Scientist: A tyrosine sits on a strand at the heart of this site on fructose-6-phosphate aldolase from Bacteroidota, and our binder is a nanobody.

The target is: MYILKVKGKAKIPDYIQIRDDNFVLVAYFRADRPLKNIEKFGFEGKEEALEALIKELPFGKPQKLEL

The starting binder, our first template, is: EVQLVESGGGLVQAGGSLRLFCAASGFTFSNYDVAWLRQAPGKRREWVAYIDYDGIPAYADSVRDRFTISRDNAKNTVSLQMNSLKPEDTAIYFCAAVERLIVDEVILASDLDHWGQGTQVTVSS

A model of the two together, with the target as the first chain:
């Protein structure tokens, strides 16, 4: 899977995209809020690790997601 | 109706150049991030280049310094300039667009992510 942090502008906050191995969008949420239904994406029990990763992500560049 | 159409593909010799275009209809690119992806025979589709709605690009390491993604919001197009082409660049190239959100959270993969049907690029040695 891929994770991508997209930079906000003016009143638009930063967002996170999660994409599958074919780059199809599977989740899209605010970077400053927890992902809902996290078990649906295989991240159950990894909420804190995901939050920490999001803080360190560069903007605008897709990266391989390994949690 | 929302549509993306790729064009500019073809056959080219190694070391050559091609310019691909992605044209949108039924929506405008101004609030969209756009990506170019490619799929070689027998391989998974991989991202190649990404351009945000402000025009800031990013590239996969395999194409950095050879490919340039750009957007022209007035013409409602995104293009991919491909230079110094190699046989390993042979693939079907797709453009994809995703609308920038203004709500808290949306899990609507099919509604936000638009894909073209692809254009073939073949690089001969």
């Amino acid at each position: 899977m891929y994770i991508l942090k997209v930079k906000g502008k003016a009143k638009i906050p930063d967002y996170i995209q999660i994409r599958d191995d074919n780059f199809v969008l599977v989740a899209y949420f605010r970077a400053d809020r927890p992902l809902k239904n996290i078990e649906k994406f295989g991240f159950e029990g990894k909420e804190e690790a995901l939050e920490a990763l999001i803080k360190e992500l560069p903007f605008g560049k897709p990266q391989k997601l390994e949690l | 109706e929302v549509q993306l159409v790729e064009s500019g593909g073809g056959l080219v010799q190694a070391g050559g150049s091609l310019r691909l275009f992605c044209a949108a209809s039924g929506f405008t690119f101004s609030n969209y991030d756009v990506a170019w992806l490619r799929q070689a025979p027998g391989k998974r589709r991989e991202w190649v280049a990404y351009i945000d709605y402000d025009g800031i690009p990013a590239y996969a390491d395999s194409v950095r310094d050879r490919f340039t993604i750009s957007r022209d919001n007035a013409k409602n197009t995104v293009s991919l300039q491909m230079n110094s082409l190699k046989p390993e660049d042979t693939a079907i190239y797709f453009c994809a667009a995703v609308e920038r959100l203004i709500v808290d959270e949306v899990i609507l993969a099919s509604d936000l992510d638009h894909w073209g049907q692809g254009t073939q690029v073949t690089v001969s040695s």

Numbering is sequential along each chain, with no antibody scheme. How do they meet?

Colleague: Every structure and outcome here is a computational prediction, judged at the interface, and none is measured. The binder's CDR3 covers that target tyrosine, Tyr28, while CDR2 reaches target Lys9 and the framework surrounds target Phe23.

Scientist: Mutations are always in the binder, and the partners we name are the target's. What about Y53E/L101F? Tyr53 in CDR2 rests on Lys9, and Leu101 in CDR3 on Tyr15 and Tyr28.

Colleague: The predicted effect is negative. Glu53 adds a salt bridge to Lys9, while Phe101 trades packing for backbone hydrogen bonds to both tyrosines. Contacts lost elsewhere may outweigh those gains.

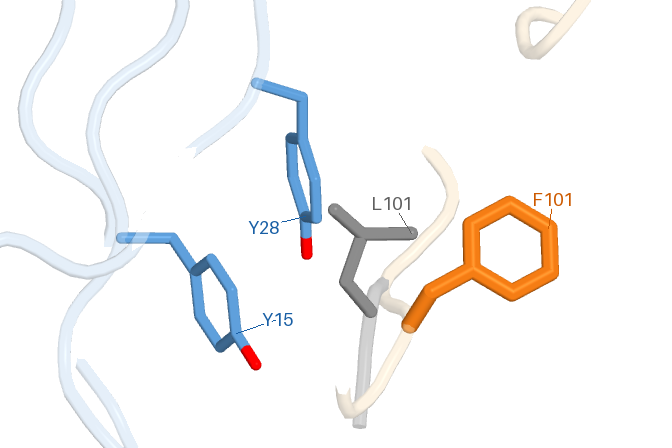
L101F beside target Tyr15 and Tyr28, with the old side chain gray, the new one orange and target residues blue. These views use one predicted model apiece and draw its polar contacts as dashes; a bond that most other predictions lack is treated as absent in the text.

Scientist: And Y50K/Y53L? In CDR2, Tyr50 touches Leu4 and hydrogen-bonds to Gln17, while Tyr53 meets Lys9.

Colleague: That is computed to be strongly unfavorable. No reliable binding pose emerges, so contacts can't explain it, though lysine may suit the partly hydrophobic surface poorly.

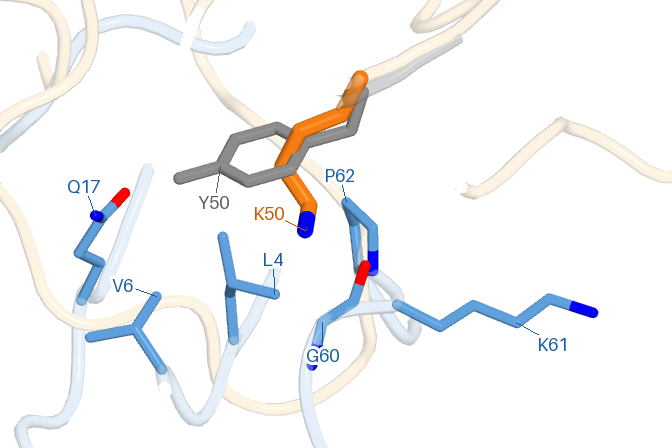
Y50K, laid onto the template's pose, near target Leu4, Val6 and Gln17.

Scientist: Asp113 in CDR3 forms a salt bridge with Arg19, touches Leu25 and hydrogen-bonds to its backbone. What if it changes along with the tyrosine-contacting Leu101, in L101P/D113A?

Colleague: The design is computed to be unfavorable, and its placement is uncertain. Proline may distort the loop, and alanine cannot pair with arginine.

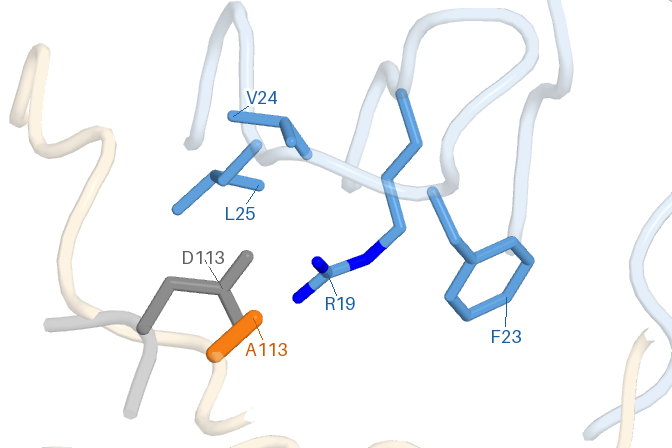
D113A near target Arg19 and Leu25.

Scientist: How does D54E/V103I fare? Asp54 in CDR2 pairs with Lys9, and the backbone of Val103 in CDR3 hydrogen-bonds to Tyr15.

Colleague: The predicted effect is neutral, so the template stays. Both interactions persist, probably because glutamate keeps the charge and the backbone bond tolerates a similar side chain.

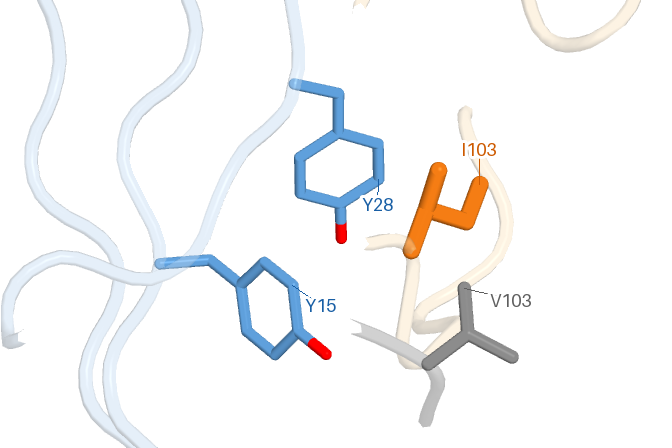
V103I beside target Tyr15 and Tyr28.

Scientist: Take E105Y/D113A. Glu105 in CDR3 only grazes Tyr28 and Lys36, whereas Asp113 holds Arg19 and Leu25.

Colleague: Here the predicted effect is strongly negative, with no dependable pose. Removing two acids near a basic surface may hurt, but neither mutation can be singled out.

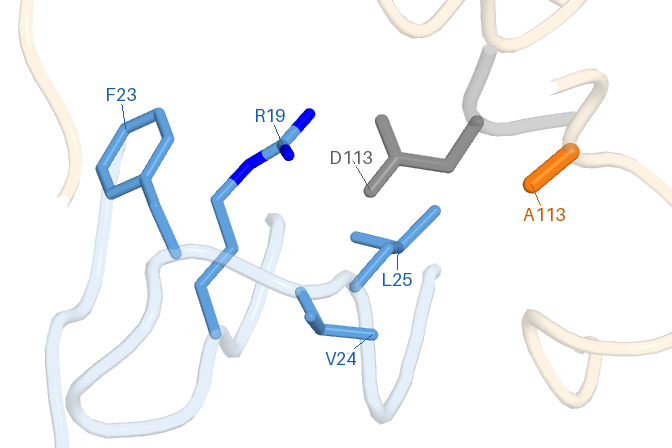
D113A with target Arg19, Phe23, Val24 and Leu25.

Scientist: A35M/D113V changes that same aspartate, plus Ala35 in CDR1, which brushes Phe23. What happens?

Colleague: It is computed to be neutral and isn't kept. Met35 makes only glancing contacts, and Val113 still lies against Leu25. The salt bridge seems dispensable here, perhaps because nonpolar contact compensates.

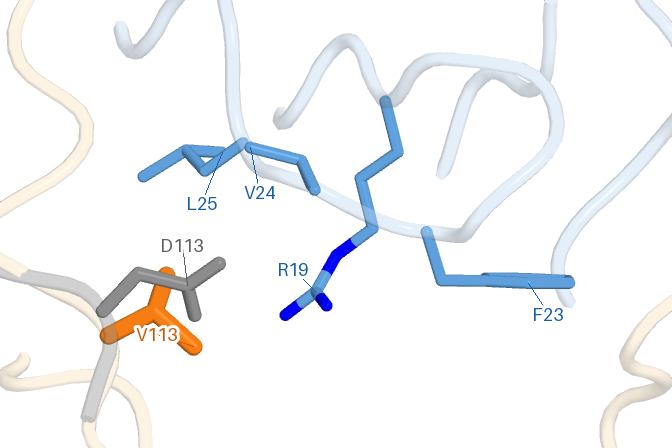
D113V near target Arg19 and Leu25.

Scientist: Ala109 in CDR3 also rests on Leu25. What does A109F do?

Colleague: The predicted effect is again neutral, leaving the template unchanged. Phe109 lies against Val26 and forms a hydrogen bond with it, backbone to backbone. Binder Val98 and Leu101 lose tyrosine packing, which may cancel the gain.

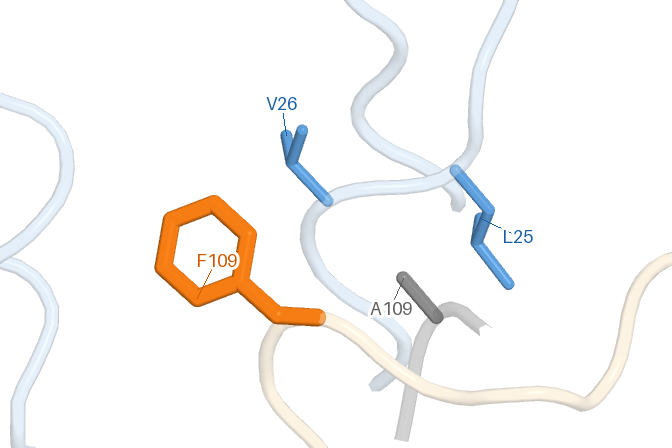
A109F beside target Leu25 and Val26.

Scientist: And R100Y/E105F? Arg100 in CDR3 touches Val6 and hydrogen-bonds to the Lys7 backbone, while Glu105 skims Tyr28 and Lys36.

Colleague: This pair is computed to be unfavorable. Tyr100 touches Val6 and Ile12 but drops the hydrogen bond, a plausible cost, and Phe105 hardly reaches the target.

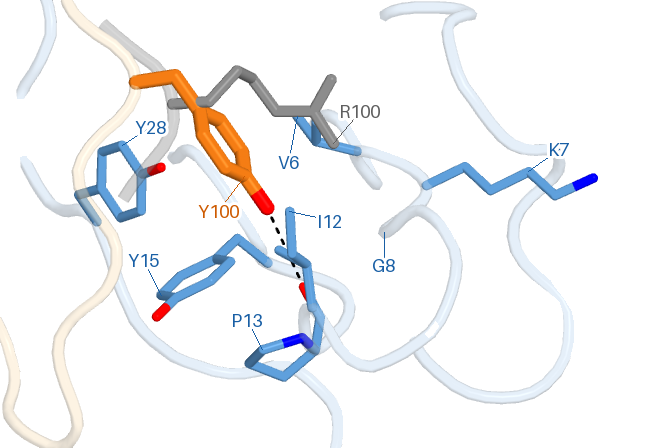
R100Y among target Val6, Lys7 and Ile12.

Scientist: What about V106W/A109G? Val106 in CDR3 scarcely meets Tyr28, and Ala109 sits on Leu25.

Colleague: The predicted effect is positive, and this becomes the template. Trp106 spreads across Ala27, Phe29, Leu35, Lys36, Asn37 and Phe41, while Gly109 pairs backbones with Val26. The large ring probably buries previously unused surface, although the two mutations aren't separated.

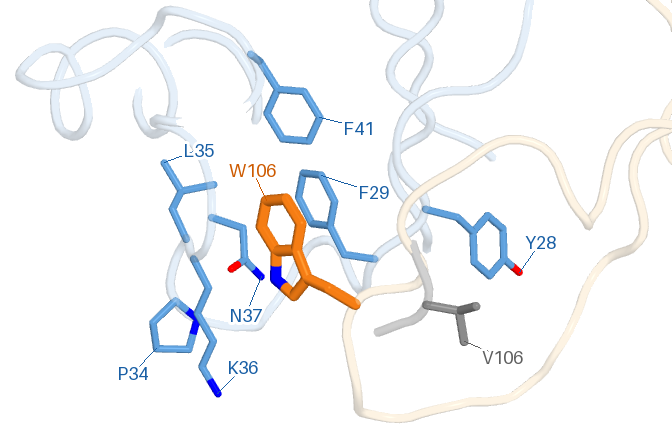
V106W among target Phe29, Lys36, Asn37 and Phe41.

Scientist: In this template, Tyr50 touches Leu4 and Pro62 and bonds to Gln17, and Asp113 still holds Arg19 and Leu25. How does Y50F/D113Y compare?

Colleague: It is computed to be highly unfavorable. Phe50 keeps only Leu4. Tyr113 touches Val24 and Leu25 and hydrogen-bonds to Arg19 and the Phe23 backbone, without the salt bridge. Its bulk may displace binder Leu112 and Trp115, which both lose contacts.

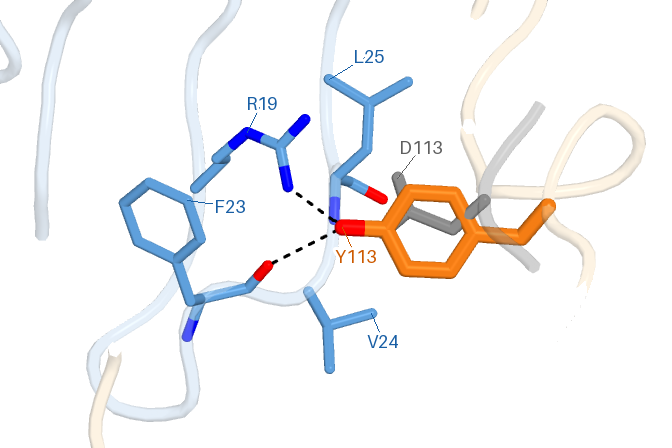
D113Y with target Arg19, Phe23, Val24 and Leu25.

Scientist: Consider A58D/W106Y. Ala58 in CDR2 touches Lys61, and Trp106 covers the patch around Phe29 and Phe41.

Colleague: The predicted effect is large and negative. Asp58 gains a salt bridge to Lys61 and Tyr106 bonds to the Lys36 backbone, but the smaller ring gives up Ala27, Leu35 and Asn37. Reduced coverage or a partly buried charge could be responsible.

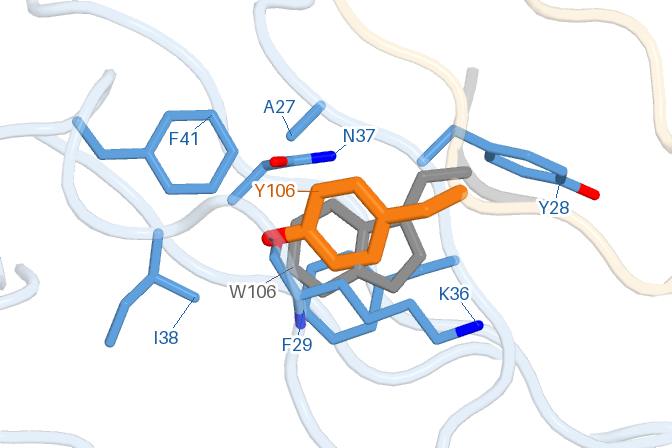
W106Y near target Phe29, Lys36 and Phe41.

Scientist: Ile102 in CDR3 leans on Ile12. What follows from I102G?

Colleague: It is computed to be neutral, so Ile102 stays. The Gly102 backbone bonds to Tyr15, and binder Val98 and Leu101 regain tyrosine packing, perhaps offsetting the missing side chain.

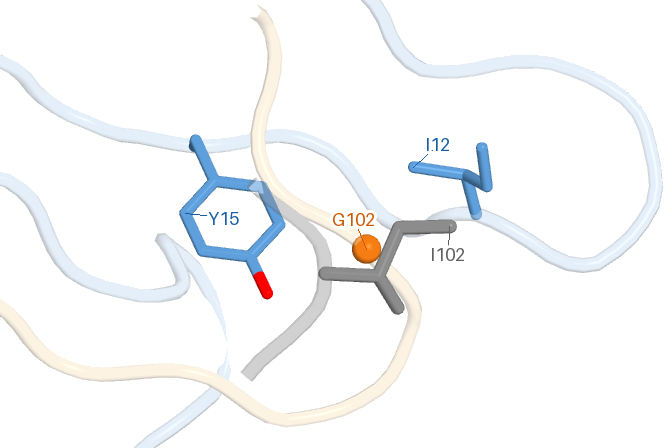
I102G beside target Ile12 and Tyr15.

Scientist: And R100N alone, replacing the arginine that meets Val6 and the Lys7 backbone?

Colleague: The predicted effect is strongly negative. Asn100 touches Ile12 but loses both original partners, which suggests that it is too short to stand in for arginine.

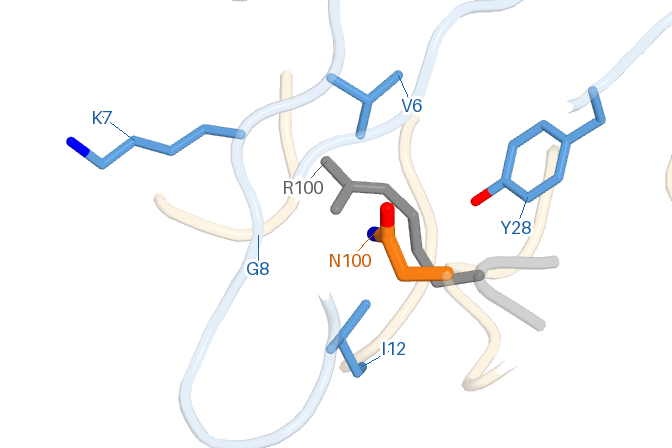
R100N among target Val6, Lys7 and Ile12.

Scientist: V98Y/R100G changes that arginine together with Val98 in CDR3, which now touches Gln17. What is the result?

Colleague: That design is computed to be very unfavorable, and no trustworthy pose is available to explain it. Losing arginine may again be costly, though Tyr98 could also crowd the interface.

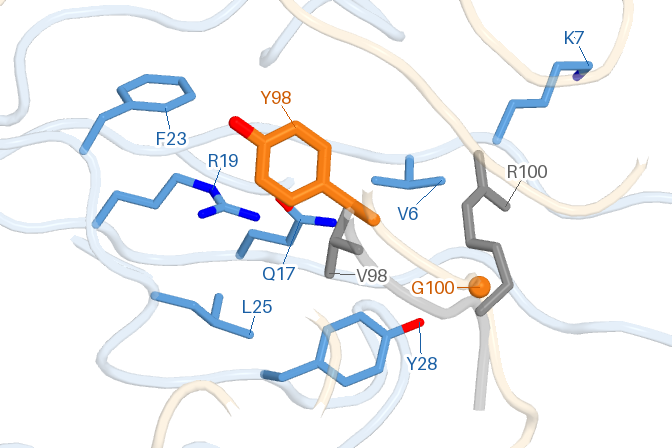
V98Y/R100G near target Val6, Lys7, Gln17 and Tyr28.

Scientist: What about W106E/I107G? Trp106 lies on the Phe29 patch, and neighboring Ile107 both touches Tyr28 and pairs with its backbone.

Colleague: The predicted effect is negative. Glu106 retains Phe29 and finds a salt bridge with Lys40, while Gly107 keeps only the backbone bond. The new charge pair apparently cannot replace the lost packing.

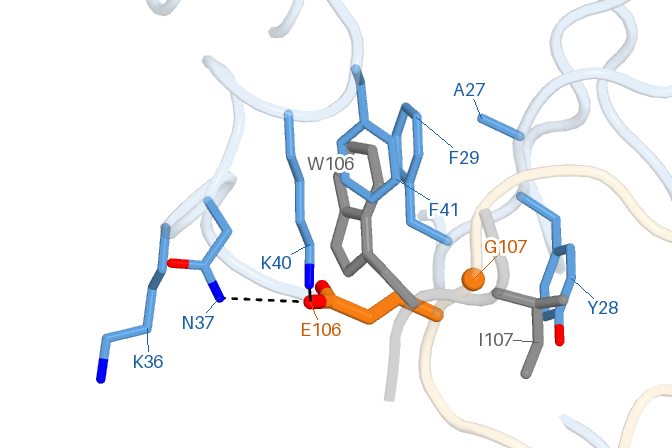
W106E/I107G near target Tyr28, Phe29, Lys40 and Phe41.

Scientist: Take Y53F/L101I. Tyr53 now bonds to the Lys7 backbone as well as touching Lys9, and Leu101 bonds through its backbone to Tyr28.

Colleague: This is computed to be favorable, and both mutations join the template. Phe53 loses the hydrogen bond but touches Lys9 and Ile12, while Ile101 keeps its bond and adds packing against Tyr28. A closer nonpolar fit at either position could explain it.

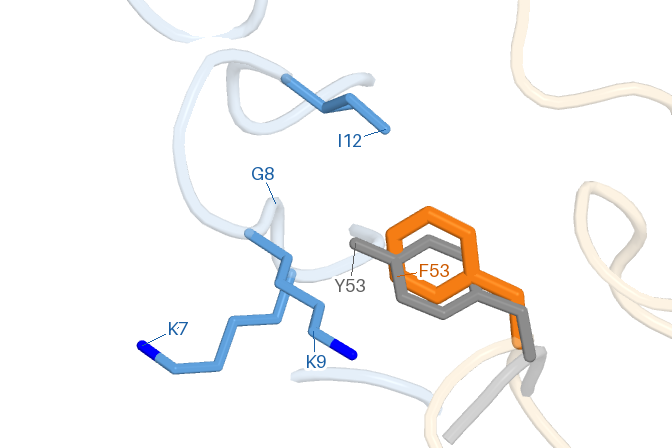
Y53F beside target Lys7, Lys9 and Ile12.

Scientist: Asp33 in CDR1 only brushes Val6 and Gln17. How does D33I fare?

Colleague: Its predicted effect is strongly negative. Ile33 settles against Val6, but binder Tyr50 loses Val6 and its Gln17 bond, and binder Phe53 leaves Lys9. The aspartate may help position its neighbors despite making little contact itself.

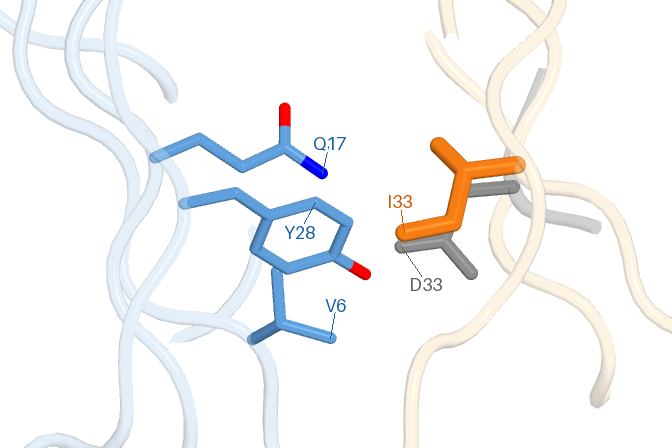
D33I near target Val6, Gln17 and Tyr28.

Scientist: And D113E, at the aspartate that holds Arg19 and Leu25?

Colleague: The mutation is computed to be favorable and is carried forward. Glu113 keeps the same salt bridge, hydrogen bond and packing, and changes elsewhere are mixed. The contacts don't explain the gain, though extra reach might ease the geometry.

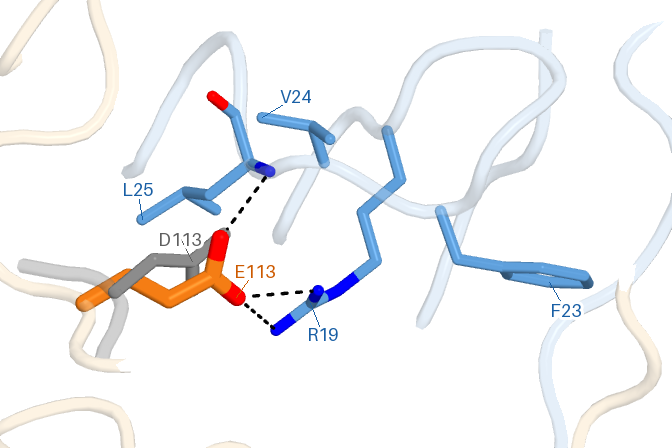
D113E near target Arg19 and Leu25.

Scientist: Which design is best overall?

Colleague: The one carrying Y53F/L101I/V106W/A109G/D113E. It is computed to be far more favorable than the start, with a confidently predicted interface.

Its sequence is: EVQLVESGGGLVQAGGSLRLFCAASGFTFSNYDVAWLRQAPGKRREWVAYIDFDGIPAYADSVRDRFTISRDNAKNTVSLQMNSLKPEDTAIYFCAAVERIIVDEWILGSDLEHWGQGTQVTVSS

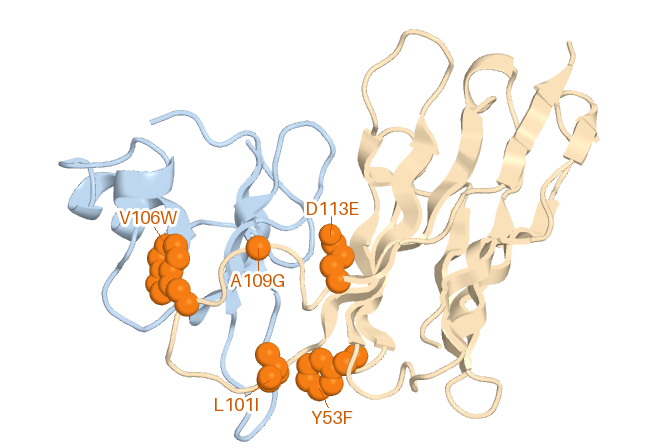
The whole final complex, target pale blue and binder pale orange, with side chains that differ from the start as orange spheres.

Scientist: So what does this target want from a binder?

Colleague: The predictions favor a CDR3 that pairs backbones with target Val26 and Tyr28, packs Ile101 and Ile107 against that tyrosine, and lays Trp106 over target Phe29 and Phe41. They favor arginine at binder position 100, reaching the target's Lys7 backbone, and glutamate at 113, facing target Arg19.

Around these, the best design sets Phe53 on target Ile12 and framework Leu37, Trp47 and Trp115 around target Phe23. Binder Asp54, Asp61 and Asp104 pair with the target's basic residues. Binder positions 102 and 109 look tolerant of changes in size.

The predictions argue against replacing binder Arg100 or putting isoleucine at 33. Less certainly, since those mutations come in pairs, they also discourage changing Tyr50 or shrinking Trp106. None of the designs that add a salt bridge at binder position 53, 58 or 106 comes out ahead, so avoid giving up packing just to gain a charge pair.